# Antibody Fv design against the retrovirus-related Pol polyprotein from transposon 412

The target was the retrovirus-related Pol polyprotein from transposon 412 of Trichonephila clavipes.

Target sequence: MVHKVTTPSTSSLDPWSDESVRKDQLADPEIKPIIEFKESSGEKPSWQDIAPFYPTTKRYWALWDSLHLRNGVLYRKWESDGGKTFKWQLIPPKDKSFNSP

Starting Fv, with heavy (HC) and light (LC) chains each numbered sequentially: VH: EVQLQESGPSLVKPSQTLSLTCSVTGDSVSKRFWSWIRKFPGNKLEYMGYISNEGGATYHPSLKSRISITRDTSKNQYYLQLNSVTTEDTATYYCARKLADYWGQGTSVTVSS VL: DIVLTQSPATLSVTPGDSVSLSCRASQSLLISLHWYQQKSHESPRLLIKYAKVLDSGIPSRFSGSGSGTDFTLSINSVETEDFGMYFCQQTQDFPYTFGGGTKLEIK

All structures and effects on binding were computed, and none was measured experimentally.

## HC A100L with LC L29I/V53I

In the model, HC A100L with LC L29I/V53I appeared to leave the Fv better at binding the target, and this variant became the incumbent. LC Val53, in CDR-L2, had rested against target Asp49 alone, whereas isoleucine, one carbon larger, also reached target Pro52 and Phe53. Elsewhere, HC Arg32 and Arg97 gained contacts with target Ser40, and HC Leu99 with target Phe37.

HC position 100 and LC position 29 had no stable contact with the target before or after. Fuller coverage of a nonpolar patch by LC Ile53 was therefore a plausible explanation, though the edits were not separated.

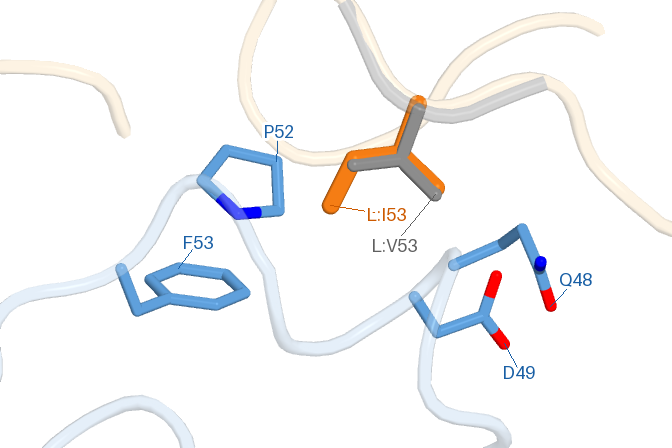
LC V53I, with the old side chain in gray, the new one in orange and target Gln48, Asp49, Pro52 and Phe53 in blue. In every panel, a dashed line is a polar contact in that particular model; the text follows the consensus of the predictions, so the two can differ.

## HC F33D/Y50T with LC Y50D

The predicted verdict on HC F33D/Y50T with LC Y50D was strongly destabilizing for binding. In the incumbent, HC Phe33 lay against target Glu39 and Leu69 and shared a backbone hydrogen bond with the former, while HC Tyr50 hydrogen-bonded to target Arg22. LC Tyr50 hydrogen-bonded to target Glu36 and leaned on target Phe37 and Phe53. With all three rings replaced by small polar groups, the Fv could not be placed reliably.

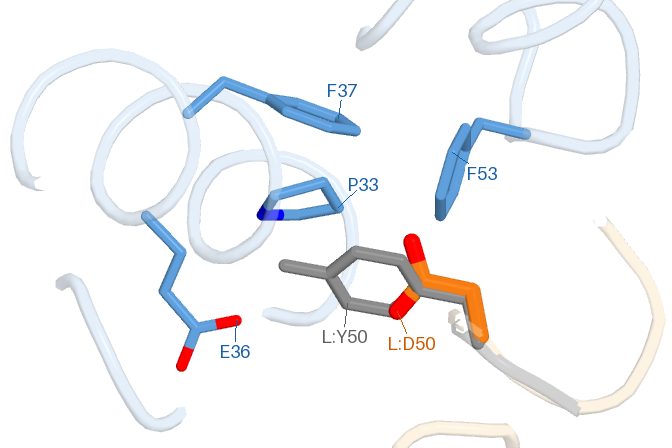
LC Y50D, overlaid on the earlier design's pose, with target Pro33, Glu36, Phe37 and Phe53.

## HC D27P/K98N/L99I

The HC D27P/K98N/L99I form was predicted to perform far worse than the incumbent. HC Asp27 had only grazed target Ser40, but the two CDR-H3 residues did more. HC Lys98 formed a salt bridge with target Glu39, and HC Leu99 touched target Glu36, Phe37 and Ser40. No dependable complex emerged, so the lost charge and altered branching were only candidate causes.

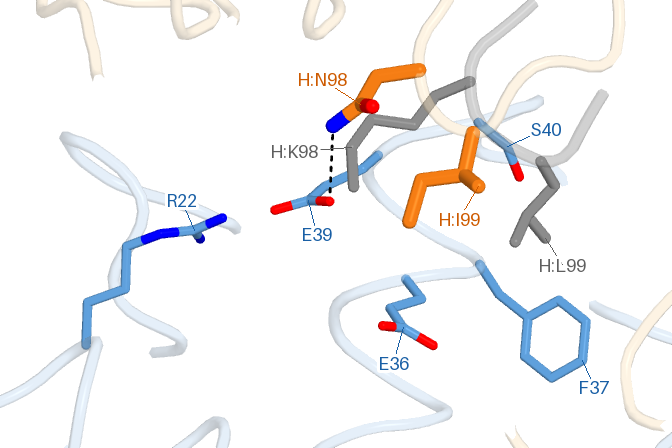
HC K98N/L99I with target Arg22, Glu36, Phe37, Glu39 and Ser40.

## LC I53R

The modeled interface for LC I53R was likely far worse than the incumbent's. Isoleucine had fitted against target Asp49, Pro52 and Phe53, while arginine gave no credible binding mode. Although it could in principle pair with the aspartate, a long, charged side chain probably suited the two nonpolar rings poorly.

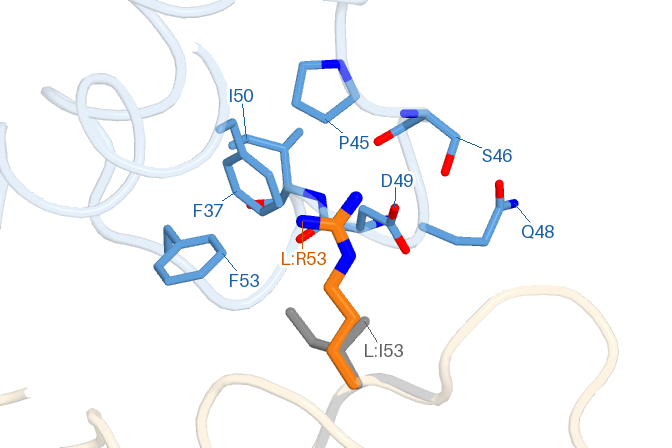
LC I53R, overlaid on the earlier design's pose, with target residues including Phe37, Gln48, Asp49 and Phe53.

## HC F33P with LC L30I/S32Q

According to the model, HC F33P with LC L30I/S32Q likely diminished binding sharply. In CDR-L1, LC Leu30 had rested on target Pro29 and LC Ser32 had brushed target Lys32. Proline at HC position 33 removed both an aromatic ring and a backbone NH, which may have disturbed the pairing with target Glu39. The structure was too uncertain to check this or to apportion blame.

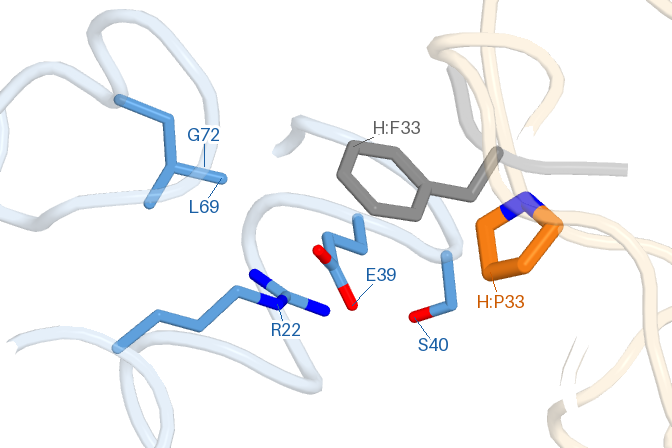
HC F33P with target Arg22, Glu39, Ser40, Leu69 and Gly72.

## LC I53N

In the model, LC I53N appeared to leave the Fv much worse at binding. No trustworthy arrangement replaced isoleucine's contacts with target Asp49, Pro52 and Phe53. Asparagine is polar but fairly close to isoleucine in size, which suggested that the patch favored hydrocarbon and that arginine's length had not been its only drawback.

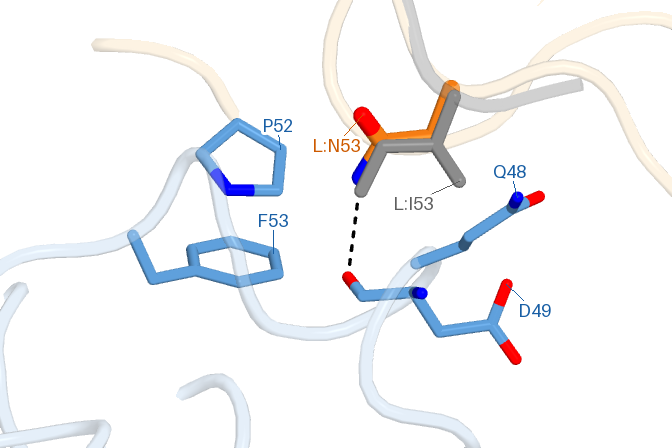
LC I53N with target Gln48, Asp49, Pro52 and Phe53.

## LC S32N

The computed verdict on LC S32N was stabilizing for binding, and the edit was carried forward. Where serine had hardly reached target Lys32, asparagine settled against it, and HC Glu54 gained a contact with target Arg70. The modest extension may have closed a gap while keeping a polar group beside the lysine.

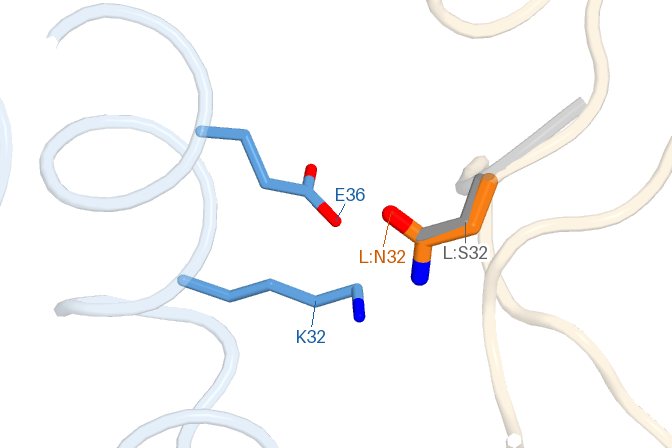
LC S32N with target Lys32 and Glu36.

## LC I53H

Against the target, the LC I53H form was expected to fare far worse than the incumbent. Histidine kept the contacts with target Pro52 and Phe53 but lost the one with target Asp49. A flat, polar ring perhaps fitted less well than a branched aliphatic group, although one missing contact hardly explained so large a drop.

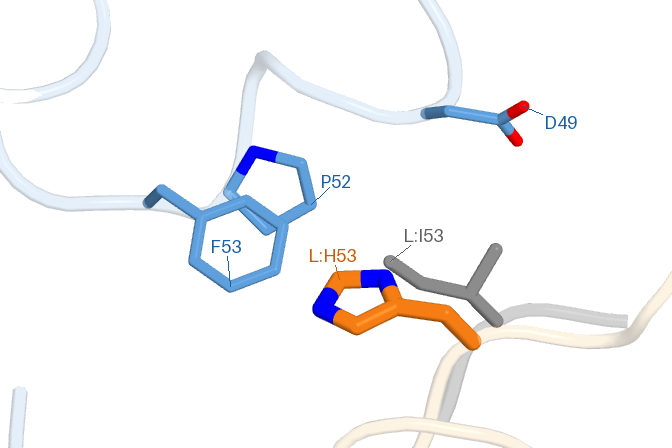
LC I53H with target Asp49, Pro52 and Phe53.

## LC Y50V

With LC Y50V, the predicted interface was likely much poorer than the incumbent's. Valine had neither a hydroxyl for target Glu36 nor a ring to span target Phe37 and Phe53, and the Fv found no convincing position. As a lone edit, it pointed to LC Tyr50 as an anchor.

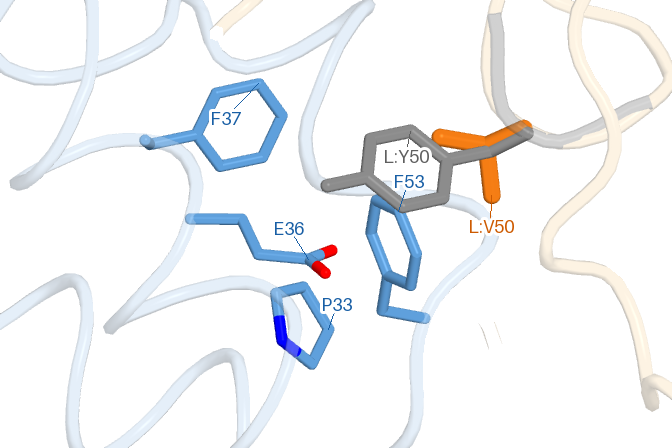
LC Y50V, overlaid on the earlier design's pose, with target Pro33, Glu36, Phe37 and Phe53.

## HC K98Q

The model indicated that HC K98Q likely weakened binding greatly. Glutamine still lay against target Glu39, but a neutral hydrogen bond replaced the salt bridge. Hydrogen bonds to target Ser40 from HC Arg97, Asp101 and the Leu99 backbone also disappeared. The charge pair seemed to steady CDR-H3, and to outweigh any repulsion between the lysine and nearby target Arg22.

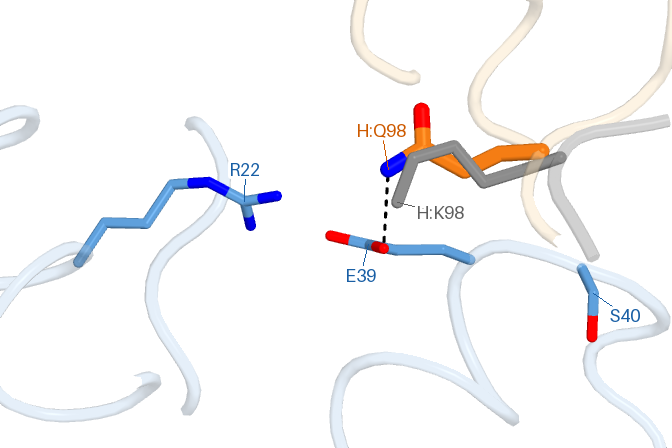
HC K98Q with target Arg22, Glu39 and Ser40.

## HC L99M with LC I31R/K52M

As modeled, HC L99M with LC I31R/K52M appeared to make the Fv better at binding, and all three edits entered the incumbent. HC Met99 kept leucine's contacts with target Glu36 and Phe37 and its backbone hydrogen bond to target Ser40, though it no longer packed against that serine. LC Met52 lay on target Pro52, whereas lysine had made no lasting contact. LC Arg31 gave up isoleucine's contact with target Phe53 and only skimmed target Pro52.

HC Arg32 also lost its hydrogen bonds to the backbone of target Ser40 and Ser41, and HC Arg97 lost a bond to target Ser40. The new nonpolar contact at LC position 52 may have outweighed these losses, but no variant isolated it.

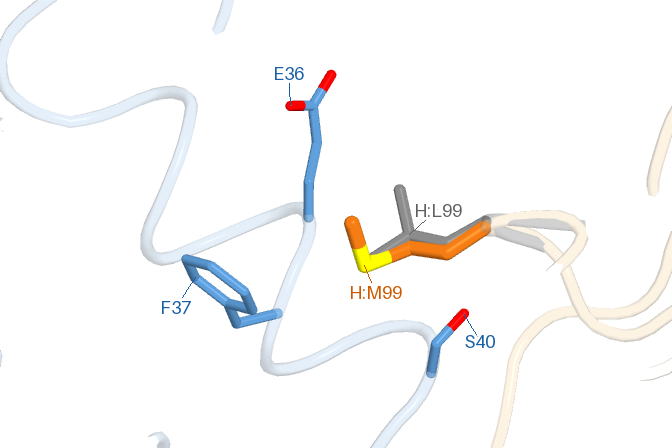
HC L99M with target Glu36, Phe37 and Ser40.

## HC M99H with LC N32Y/T91H

HC M99H with LC N32Y/T91H was predicted to be severely destabilizing for binding. HC His99 touched target Glu36 and Ser40 but lost target Phe37 and the backbone hydrogen bond. LC Tyr32 and His91 retained their positions' contacts with target Lys32, and the latter added a hydrogen bond to target Glu36.

The Fv shifted, however, separating LC Leu30 from target Pro29, LC Ile53 from target Phe53 and HC Arg32 from target Ser40. Three new rings may have crowded this target helix.

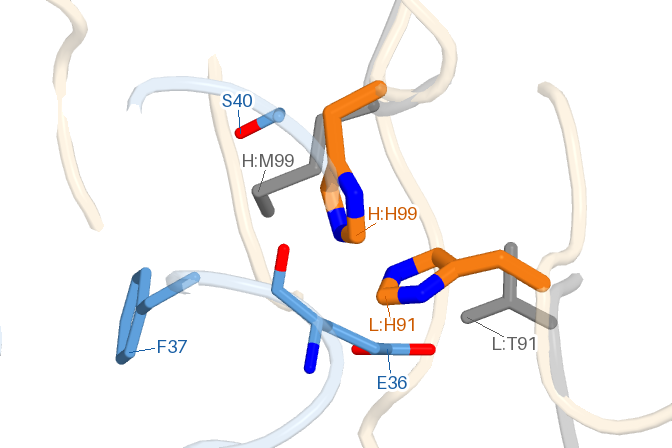
HC M99H and LC T91H with target Glu36, Phe37 and Ser40.

## LC T91I

The LC T91I form performed far below the incumbent in the prediction. This CDR-L3 residue kept its backbone hydrogen bond to target Lys32 and now also pressed against target Lys32 and Glu36, while LC Tyr50 lost its hydrogen bond to that glutamate. HC Arg32 regained its bonds to the target backbone, HC Arg97 traded its bond to the backbone of target Ser40 for contact with target Ser41, and HC Glu54 left target Arg70. Putting hydrocarbon beside a carboxylate while removing its polar partner plausibly cost more than the added packing returned.

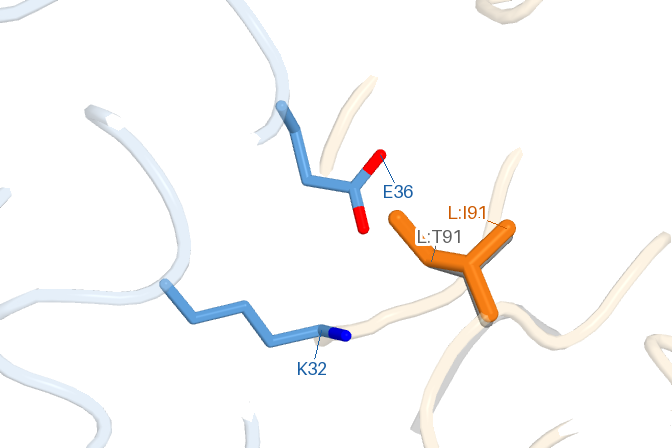
LC T91I with target Lys32 and Glu36.

## LC N32S/Y50D/I53F

The computed interface for LC N32S/Y50D/I53F was likely far inferior to the incumbent's. The edits undid the favorable asparagine beside target Lys32, replaced the tyrosine near target Glu36 with a like charge, and put a bulkier group where isoleucine had met target Pro52 and Phe53. The bound geometry was unresolved, and any of the three could have contributed.

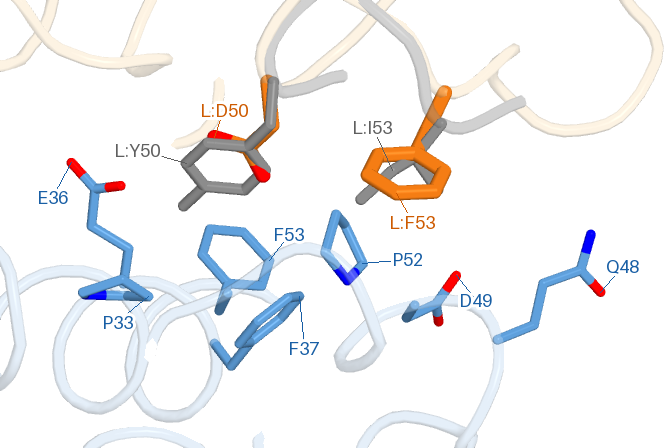
LC Y50D/I53F with target residues including Glu36, Phe37, Asp49, Pro52 and Phe53.

## LC Y50R

By the model's account, LC Y50R likely reduced binding drastically. Arginine offered a charge complementary to target Glu36, yet produced no reliable complex. Together with the valine result, this suggested that tyrosine's aromatic fit against target Phe37 and Phe53 was hard to replace.

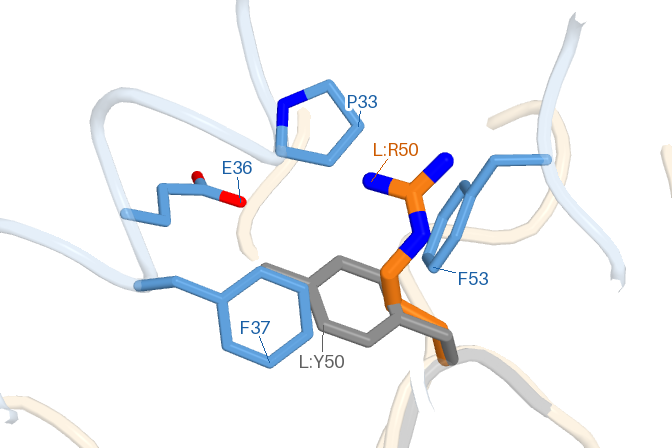
LC Y50R, overlaid on the earlier design's pose, with target Pro33, Glu36, Phe37 and Phe53.

## HC F33D with LC N32F/T91S

In the model, HC F33D with LC N32F/T91S appeared to leave the Fv far less able to bind. Aspartate removed the ring lying on target Leu69 and may have repelled target Glu39, while both LC edits altered residues that had met target Lys32. The new contacts could not be established, nor the effects disentangled.

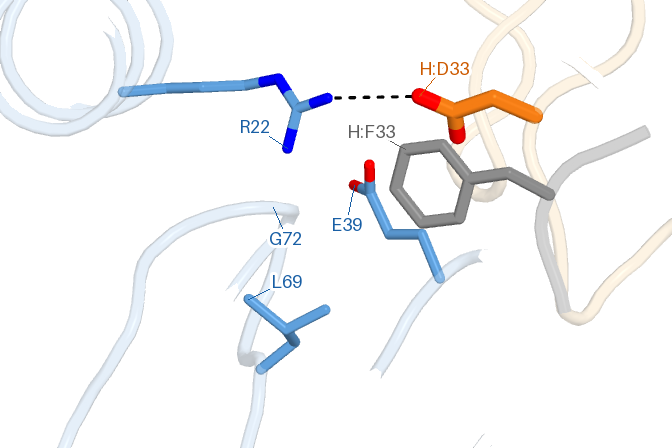
HC F33D with target Arg22, Glu39, Leu69 and Gly72.

## HC Y50D/D101I with LC Y50L

The modeled verdict on HC Y50D/D101I with LC Y50L was heavily destabilizing for binding. The HC and LC tyrosines had hydrogen-bonded to target Arg22 and Glu36, respectively, whereas HC Asp101 had only marginal contact with target Ser40. The Fv's placement became uncertain. That agreed with earlier losses of LC Tyr50, though the HC edits may also have mattered.

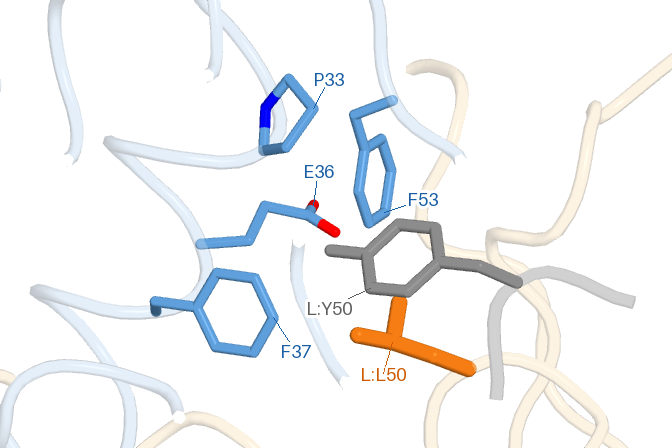
LC Y50L with target Pro33, Glu36, Phe37 and Phe53.

## HC F33E with LC L30W/K49Y

The form carrying HC F33E and LC L30W/K49Y was predicted to do much worse than the incumbent. It introduced an acid near target Glu39 and a large ring where leucine had met target Pro29. It also removed the salt bridge between framework residue LC Lys49 and target Asp49. Each was a plausible liability, and there was no well-defined complex to distinguish among them.

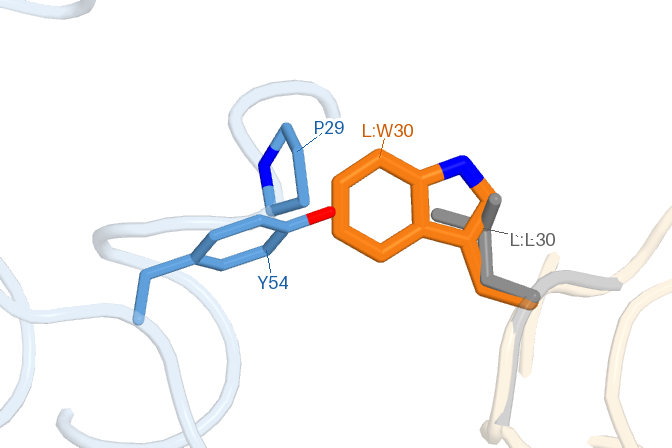
LC L30W, overlaid on the earlier design's pose, with target Pro29 and Tyr54.

## HC L99M/A100L with LC L29I/I31R/S32N/K52M/V53I

These accumulated edits gave the best design overall. It was predicted to bind far better than the starting Fv, with moderate confidence in its modeled interface.

Final sequence: VH: EVQLQESGPSLVKPSQTLSLTCSVTGDSVSKRFWSWIRKFPGNKLEYMGYISNEGGATYHPSLKSRISITRDTSKNQYYLQLNSVTTEDTATYYCARKMLDYWGQGTSVTVSS VL: DIVLTQSPATLSVTPGDSVSLSCRASQSILRNLHWYQQKSHESPRLLIKYAMILDSGIPSRFSGSGSGTDFTLSINSVETEDFGMYFCQQTQDFPYTFGGGTKLEIK

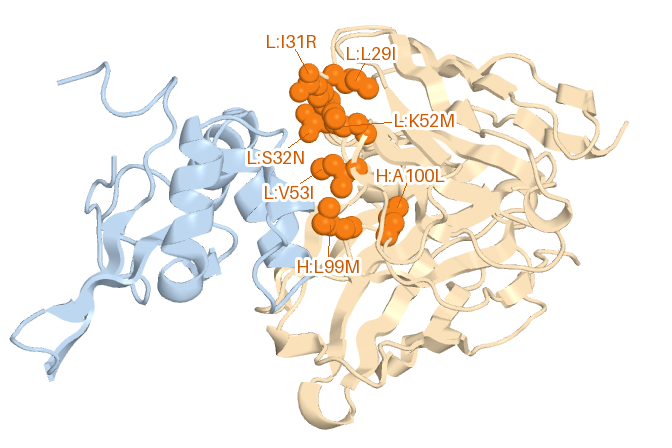
The whole final complex, with the target in pale blue, the Fv in pale orange and side chains that differ from the start as orange spheres.

## What the predictions favored

The predictions favored nonpolar CDR-L2 contacts over target Phe37, Pro52 and Phe53. The clearest preferences were tyrosine at LC position 50, which also hydrogen-bonded to target Glu36, and branched, aliphatic isoleucine at LC position 53. Single edits also supported positively charged HC Lys98 opposite target Glu39, and compact, polar LC Asn32 and Thr91 beside target Lys32.

Support for other positions came only from combined edits. These favored aromatic HC Phe33 and Tyr50, methionine at HC position 99 and LC position 52, LC Leu30 against target Pro29, and LC Lys49 paired with target Asp49.

The predictions disfavored replacing LC Tyr50, putting polar or charged residues at LC position 53, neutralizing HC Lys98 and adding hydrophobic bulk at LC position 91. Less certainly, they disfavored acids or proline at HC position 33, and several new rings at once around target Lys32 and Glu36.